# A minibinder against Rhodobacterales adenylate kinase

## The starting design and how it sits

The starting design is an 83-residue helical minibinder that rests its first and fourth helices against adenylate kinase from Rhodobacterales.

Target: MRHETWSKKRSGCRIHIFGASGSGTSTLGRALAGALASQHFDSDDFYWMPTDPPFCERRPEAERLALMQAVFVPRSDWVLSGSLERWGLPLAPRVTVGIHLSLEPEIRRARLERREALRCACGRGWGQPFCQRCTAFLCWADRYEAGDRPGRNLQVDGDWARALACPVLLLDSSWPVTELVGTVLDRLDQMTALA

Starting binder: SKKEEKEINLEMYQKVGNEILKALQDPNANLDDLRKMLIELIKKFDTENAKKLIEIVEDPKIKTVDQLADAVFAFYIKERKKQ

Backbone model:
Amino acid sequence: MRHETWSKKRSGCRIHIFGASGSGTSTLGRALAGALASQHFDSDDFYWMPTDPPFCERRPEAERLALMQAVFVPRSDWVLSGSLERWGLPLAPRVTVGIHLSLEPEIRRARLERREALRCACGRGWGQPFCQRCTAFLCWADRYEAGDRPGRNLQVDGDWARALACPVLLLDSSWPVTELVGTVLDRLDQMTALA
Amino acid sequence: SKKEEKEINLEMYQKVGNEILKALQDPNANLDDLRKMLIELIKKFDTENAKKLIEIVEDPKIKTVDQLADAVFAFYIKERKKQ
Repeated sequence: MRHETWSKKRSGCRIHIFGASGSGTSTLGRALAGALASQHFDSDDFYWMPTDPPFCERRPEAERLALMQAVFVPRSDWVLSGSLERWGLPLAPRVTVGIHLSLEPEIRRARLERREALRCACGRGWGQPFCQRCTAFLCWADRYEAGDRPGRNLQVDGDWARALACPVLLLDSSWPVTELVGTVLDRLDQMTALA
Repeated sequence: SKKEEKEINLEMYQKVGNEILKALQDPNANLDDLRKMLIELIKKFDTENAKKLIEIVEDPKIKTVDQLADAVFAFYIKERKKQ
């Protein structure tokens, strides 16, 4: 018999997981959507035009919002991963739970480097210099806490969290994904009991 | 000597990192087996950083291959910044 974790008592959950690049927001998002029998969406699919190669052309902001509205936002249940910066502010009222993933900068950098080493088309392997494009991305990602670049940074994610009218969980992404999912499910049960 | 130790440590980090990357892709990977293999590998380098890395690999707070990877690669990142 399946657990009641996908049951009716957790319906109506619209969850947004945000944090620095490399903090595991999509990994948690996929796992949490599975546990809730919900669907996971990635903000990058709305931020970028679907080109080949990917990540080359930004979608205009109004088109991002229109597409999200057409695809999932009106549904009662969904899990969205990825920071929305300021362009996503009109979606804030729909979110029922926010999750801000934190991760020590050195661990975050290490996860990004191992991810690039595994998927980099140049095939250079671990310990070799990254290409100029990967190096620029890694340097950009390292500046999350400094707040001295536009777009995705700790202050902007903090402002987003304050704009949400719902509870926001601060979770440490160094924990195993299964424990993070369990923590979220327990917190959702607590919120349902209070409502 | 400092240059030699830096080159020895770099070789160590490359070999250790590649073994961890293989384990991350292997659905049958076992943490205890990986620990034993890494300790044997690291001991061959006989440097101060090799001793520190063994302590990290042995840390009983590490419960998964992903956590082991986090700890080892973060150590490498920290040491690289000192240079």

Binder helix 4 runs along the target helix bearing E106, I107, A110, R111, E113 and R114. On the binder, D66 and D70 pair with target arginines, R80 and K81 pair with glutamates, and F73, A74 and I77 supply nonpolar packing. Helix 1 covers the target's R114 and L118 and reaches W126 in a nearby loop. All structures and binding effects here are model predictions, not experimental measurements.

## Near W126 and I107, and on helix 2

Trial 1 makes G17A in binder helix 1, and predicted binding is improved. Glycine only grazes the target's W126, whereas alanine packs against it. The methyl group probably fills a small gap and steadies the helix. The replacement is kept, although some contacts lapse, including the hydrogen bond from the binder's Y13 backbone to W126.

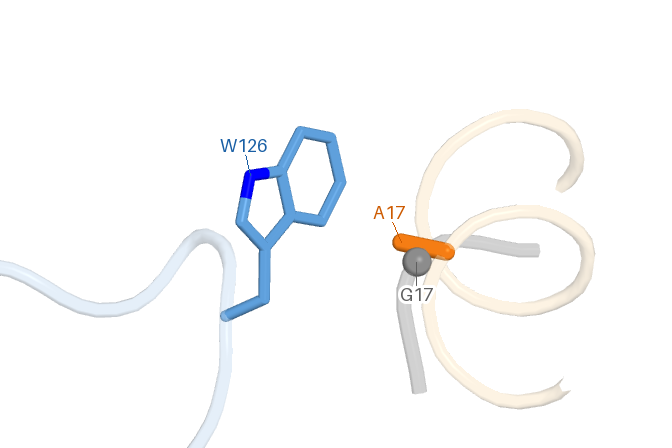
G17A beside target W126, with the old side chain gray, the new one orange and target residues blue. These views use one predicted model apiece and draw its polar contacts as dashes; the description keeps to bonds found in a majority of the models.

Trial 2, A74V in helix 4, comes out ahead in the prediction and is carried forward. Both side chains lie against the target's E106 and I107, but the larger valine may fit that surface more closely. The salt bridge to E106 also passes from the binder's K81 to K78.

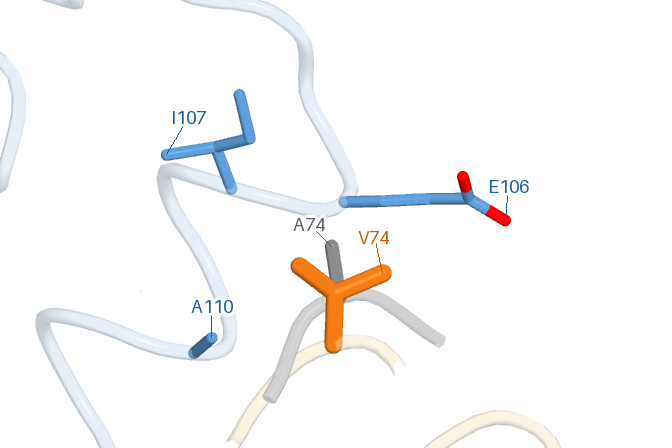
A74V with target E106, I107 and A110.

With M37F in trial 3, predicted binding is essentially unchanged. This helix 2 position makes no lasting contact with the target as either residue, so the ring has nothing new to engage. Methionine stays.

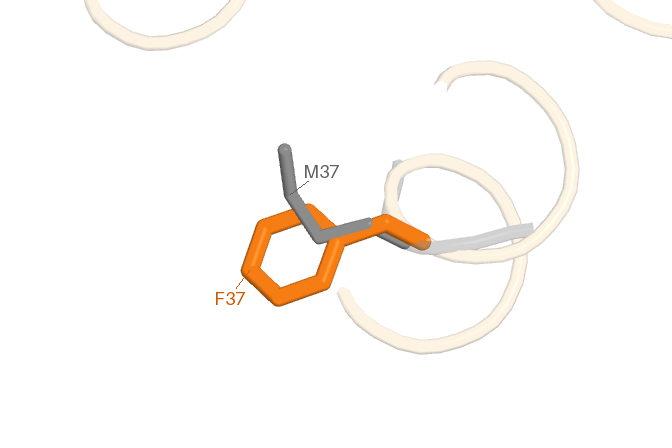
M37F, with no target residue near enough to draw.

## The middle of helix 4

Trial 4, D70Q, leaves the design far less likely to bind, by the model. The binder's aspartate packs against the target's I107 and R111 and forms salt bridges with R111 and R114. Glutamine is polar but neutral, and the variant cannot be placed with confidence. The missing charge is a likely cause, and D70 is retained.

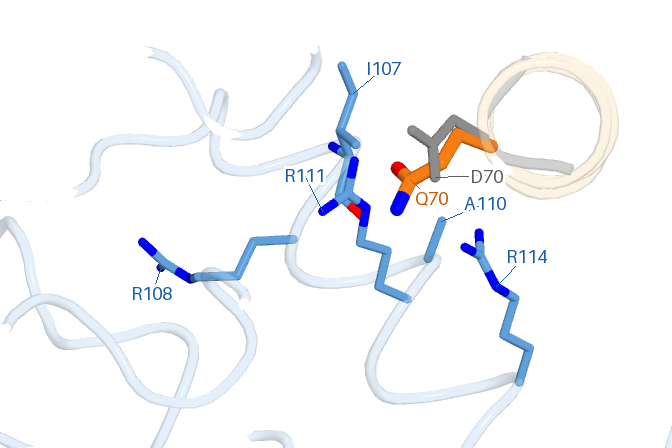
D70Q laid onto the earlier design's pose, with target I107, R108, A110, R111 and R114.

In trial 5, I77T reduces predicted binding. The binder's isoleucine spans the target's R109, A110 and E113, while threonine reaches only E113. It gains a hydrogen bond there, but that apparently does not repay the lost packing, and the replacement is dropped.

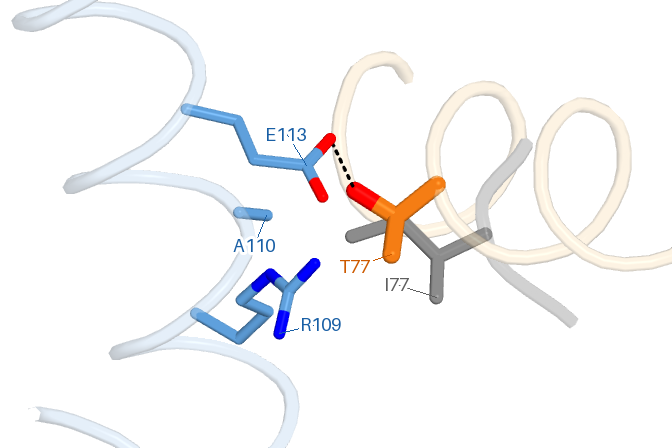
I77T with target R109, A110 and E113.

D70Y, in trial 6, falls far behind in the prediction and is discarded. Tyrosine puts a large neutral ring where the carboxylate meets the target's R111 and R114, and no reliable binding arrangement emerges. Crowding may contribute, but the loss of charge is what it shares with glutamine.

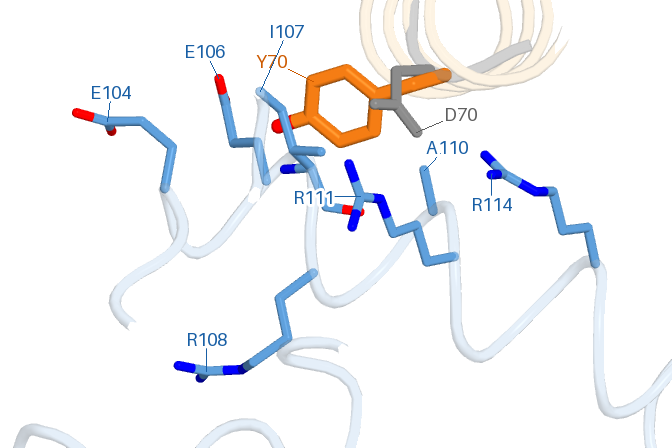
D70Y laid onto the earlier design's pose, with nearby target residues including I107, R111 and R114.

## The W126 loop and the arginine pair

Trial 7 places Q14I in binder helix 1, with no clear change in predicted binding. Both residues only skim the target's W126 and G127, so the more hydrophobic side chain seems to find little to bury against. Glutamine remains.

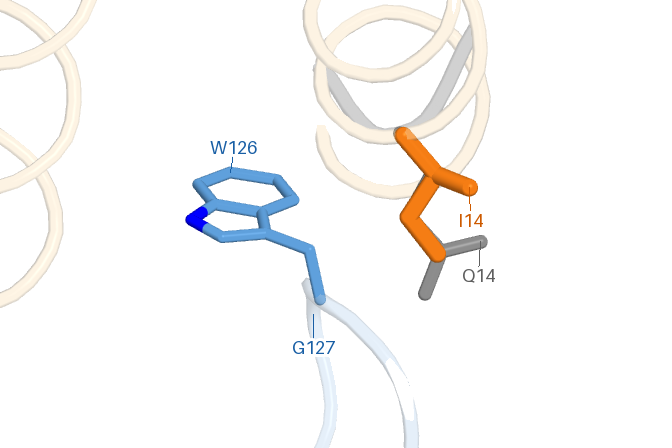
Q14I with target W126 and G127.

D66E, in trial 8, is expected to help and joins the best design so far. At the start of binder helix 4, aspartate forms a salt bridge with the target's R114. Glutamate bridges to both R111 and R114 and also packs on R111. Its extra methylene plausibly carries the same charge within reach of both arginines.

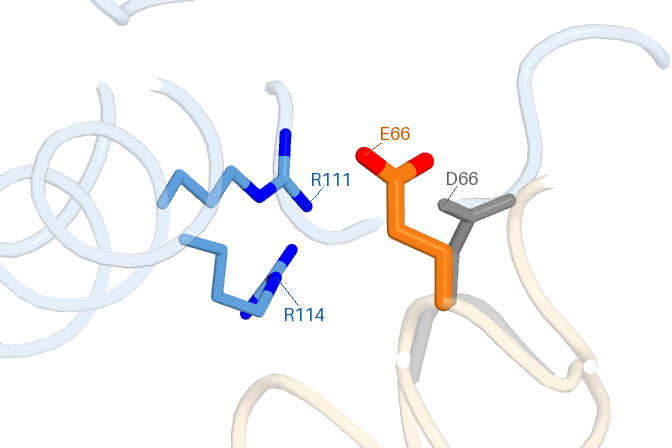
D66E with target R111 and R114.

## Position 77 and helix 3

Trial 9 makes I77T in the design that now carries E66, and predicted binding is greatly reduced. Threonine gives up isoleucine's packing on the target's R109 and A110, and this time hardly meets E113. The binder's Q25 and A69 also lose their contacts with L118 and R114. A short polar side chain appears unable to support this part of the interface, so isoleucine stays.

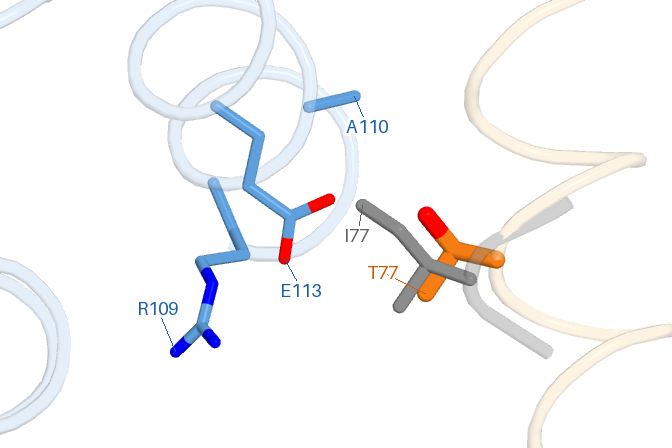
I77T in the E66 design, with target R109, A110 and E113.

Trial 10, E58K, comes out about level in the prediction and is not adopted. It reverses a charge on binder helix 3, but neither residue holds a contact with the target, which probably explains the indifference.

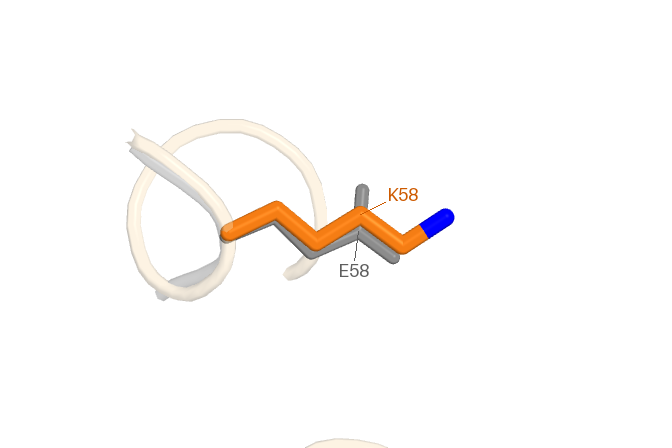
E58K, with no target residue close enough to show.

## Helix 1 along L118 and W126

L21F in trial 11 leaves predicted binding much as it was. The binder's leucine packs on the target's R114, and phenylalanine extends that contact to L118. Meanwhile the binder's Q25 leaves L118 and Q67 leaves P176, so gains and losses may cancel. Leucine is kept.

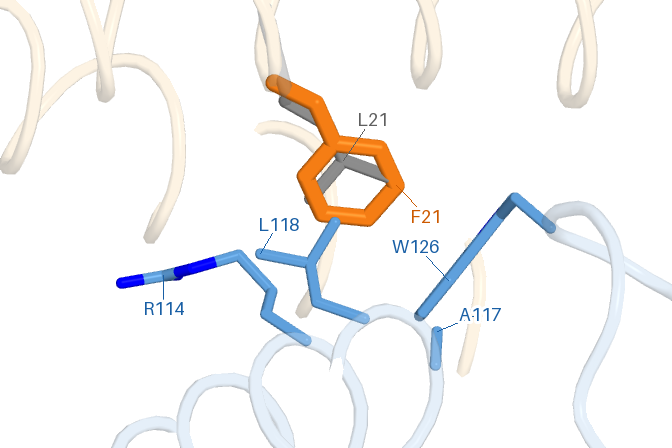
L21F with target R114, A117, L118 and W126.

Trial 12, A17F, is expected to hurt and is set aside. Phenylalanine packs on the target's W126 as alanine does, and the binder's Q14 gains contact there, but Y76 loses W126 and Q25 loses L118. Taken with the glycine result, this suggests room for a methyl group, while a ring displaces its neighbours.

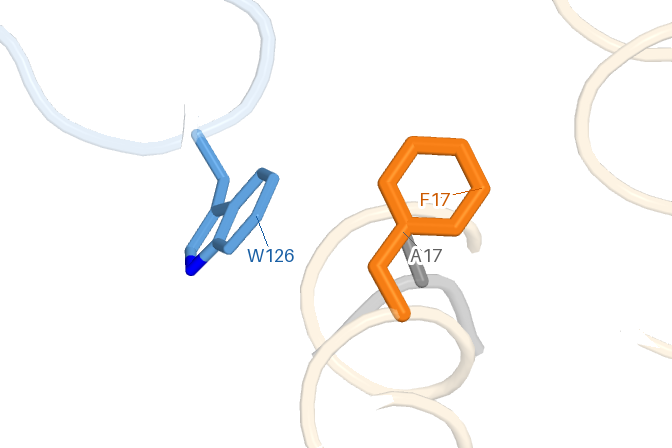
A17F with target W126.

## The face of helix 4

With I77M in trial 13, predicted binding is about the same. Methionine preserves the packing on the target's R109 and A110 and trades E113 for E106. Set beside threonine, it suggests that nonpolar bulk matters more here than exact shape. The best design so far keeps I77.

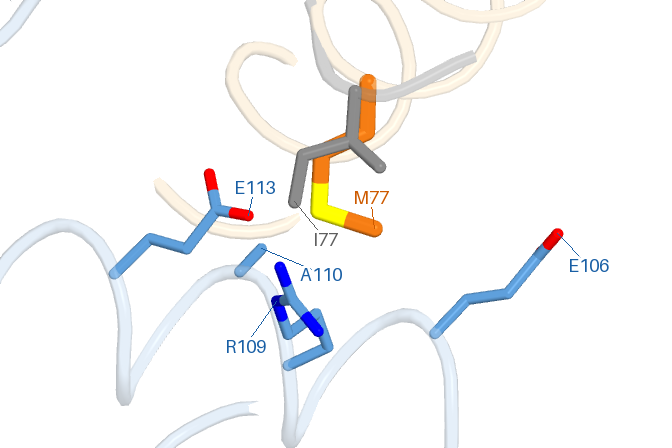
I77M with target E106, R109, A110 and E113.

Trial 14, E66M, sharply reduces predicted binding and is rejected. Methionine still packs on the target's R111 but cannot form the salt bridges to R111 and R114. Elsewhere, the binder's Q14, Q25 and Q67 lose contacts. Because methionine roughly matches glutamate in length, the benefit of glutamate probably depends on its charge as well as its reach.

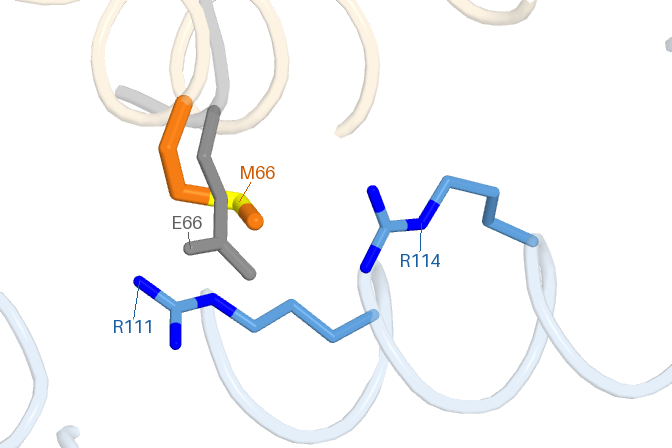
E66M with target R111 and R114.

After D70V in trial 15, the design is much less likely to bind, by the model, and aspartate again stays. Valine is compact but offers no charge to the target's R111 and R114, and its placement is too uncertain to read contacts from. Polar, aromatic and small aliphatic replacements all fare similarly, which points to the carboxylate as the feature that matters.

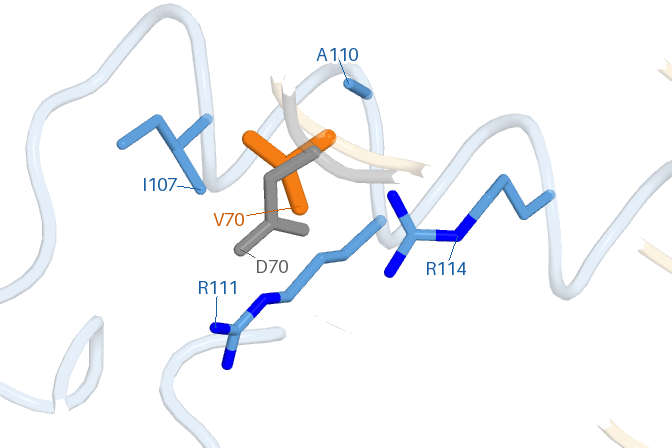
D70V laid onto the earlier design's pose, with target I107, A110, R111 and R114.

## Around W126

Trial 16, Y76M in binder helix 4, improves predicted binding and is carried forward. Both residues pack on the target's W126. With methionine, the binder's Q14, I77 and R80 also pack on that ring, while A17 loses W126 and I77 loses R109. The slimmer, flexible side chain may let the tryptophan settle among more neighbours.

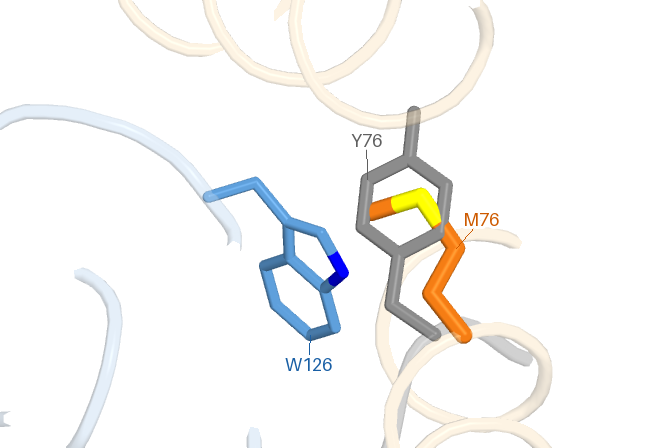
Y76M with target W126.

Q14D, in trial 17, leaves predicted binding effectively unchanged. Like the glutamine in this design, aspartate hydrogen-bonds to the backbone of the target's W126 and packs against that residue. The added charge brings no evident benefit, and Q14 stays.

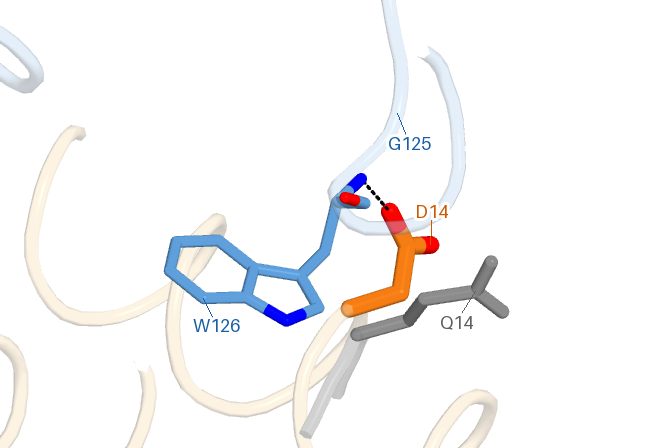
Q14D with target G125 and W126.

## The final design

The best design overall is G17A/D66E/A74V/Y76M. It comes out far ahead of the start in the prediction, and its interface is modelled with confidence.

Final binder: SKKEEKEINLEMYQKVANEILKALQDPNANLDDLRKMLIELIKKFDTENAKKLIEIVEDPKIKTVEQLADAVFVFMIKERKKQ

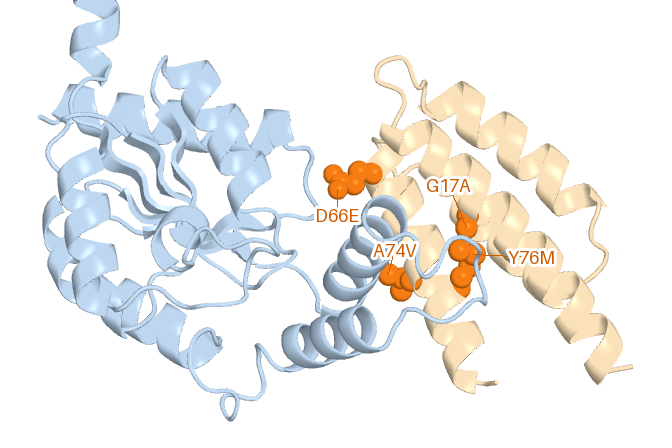
The whole final complex, with the target pale blue, the binder pale orange and side chains that differ from the start as orange spheres.

## What this target wants from a binder

Above all, the predictions favor acidic side chains facing the target's R111 and R114. Binder position 70 suits aspartate, which bridges to both. Position 66 does best with glutamate, which pairs with R111 in the final model. Every neutral replacement tried at these positions carries a large predicted cost.

Along the same target helix, the predictions favor nonpolar packing: valine at binder position 74 against E106 and I107, and isoleucine or methionine at 77 over A110. Threonine at 77 is best avoided. The binder's F73 lies against R114 and W126, and K78 and R80 pair with E106 and E113, though no trial tests these three binder residues.

Around the target's W126, the model prefers methionine to tyrosine at binder position 76, and alanine to glycine or phenylalanine at 17, although A17 no longer packs on the ring in the final model. Added bulk there is best avoided. The replacements tried at binder positions 14 and 21, and away from the interface at 37 and 58, make little predicted difference.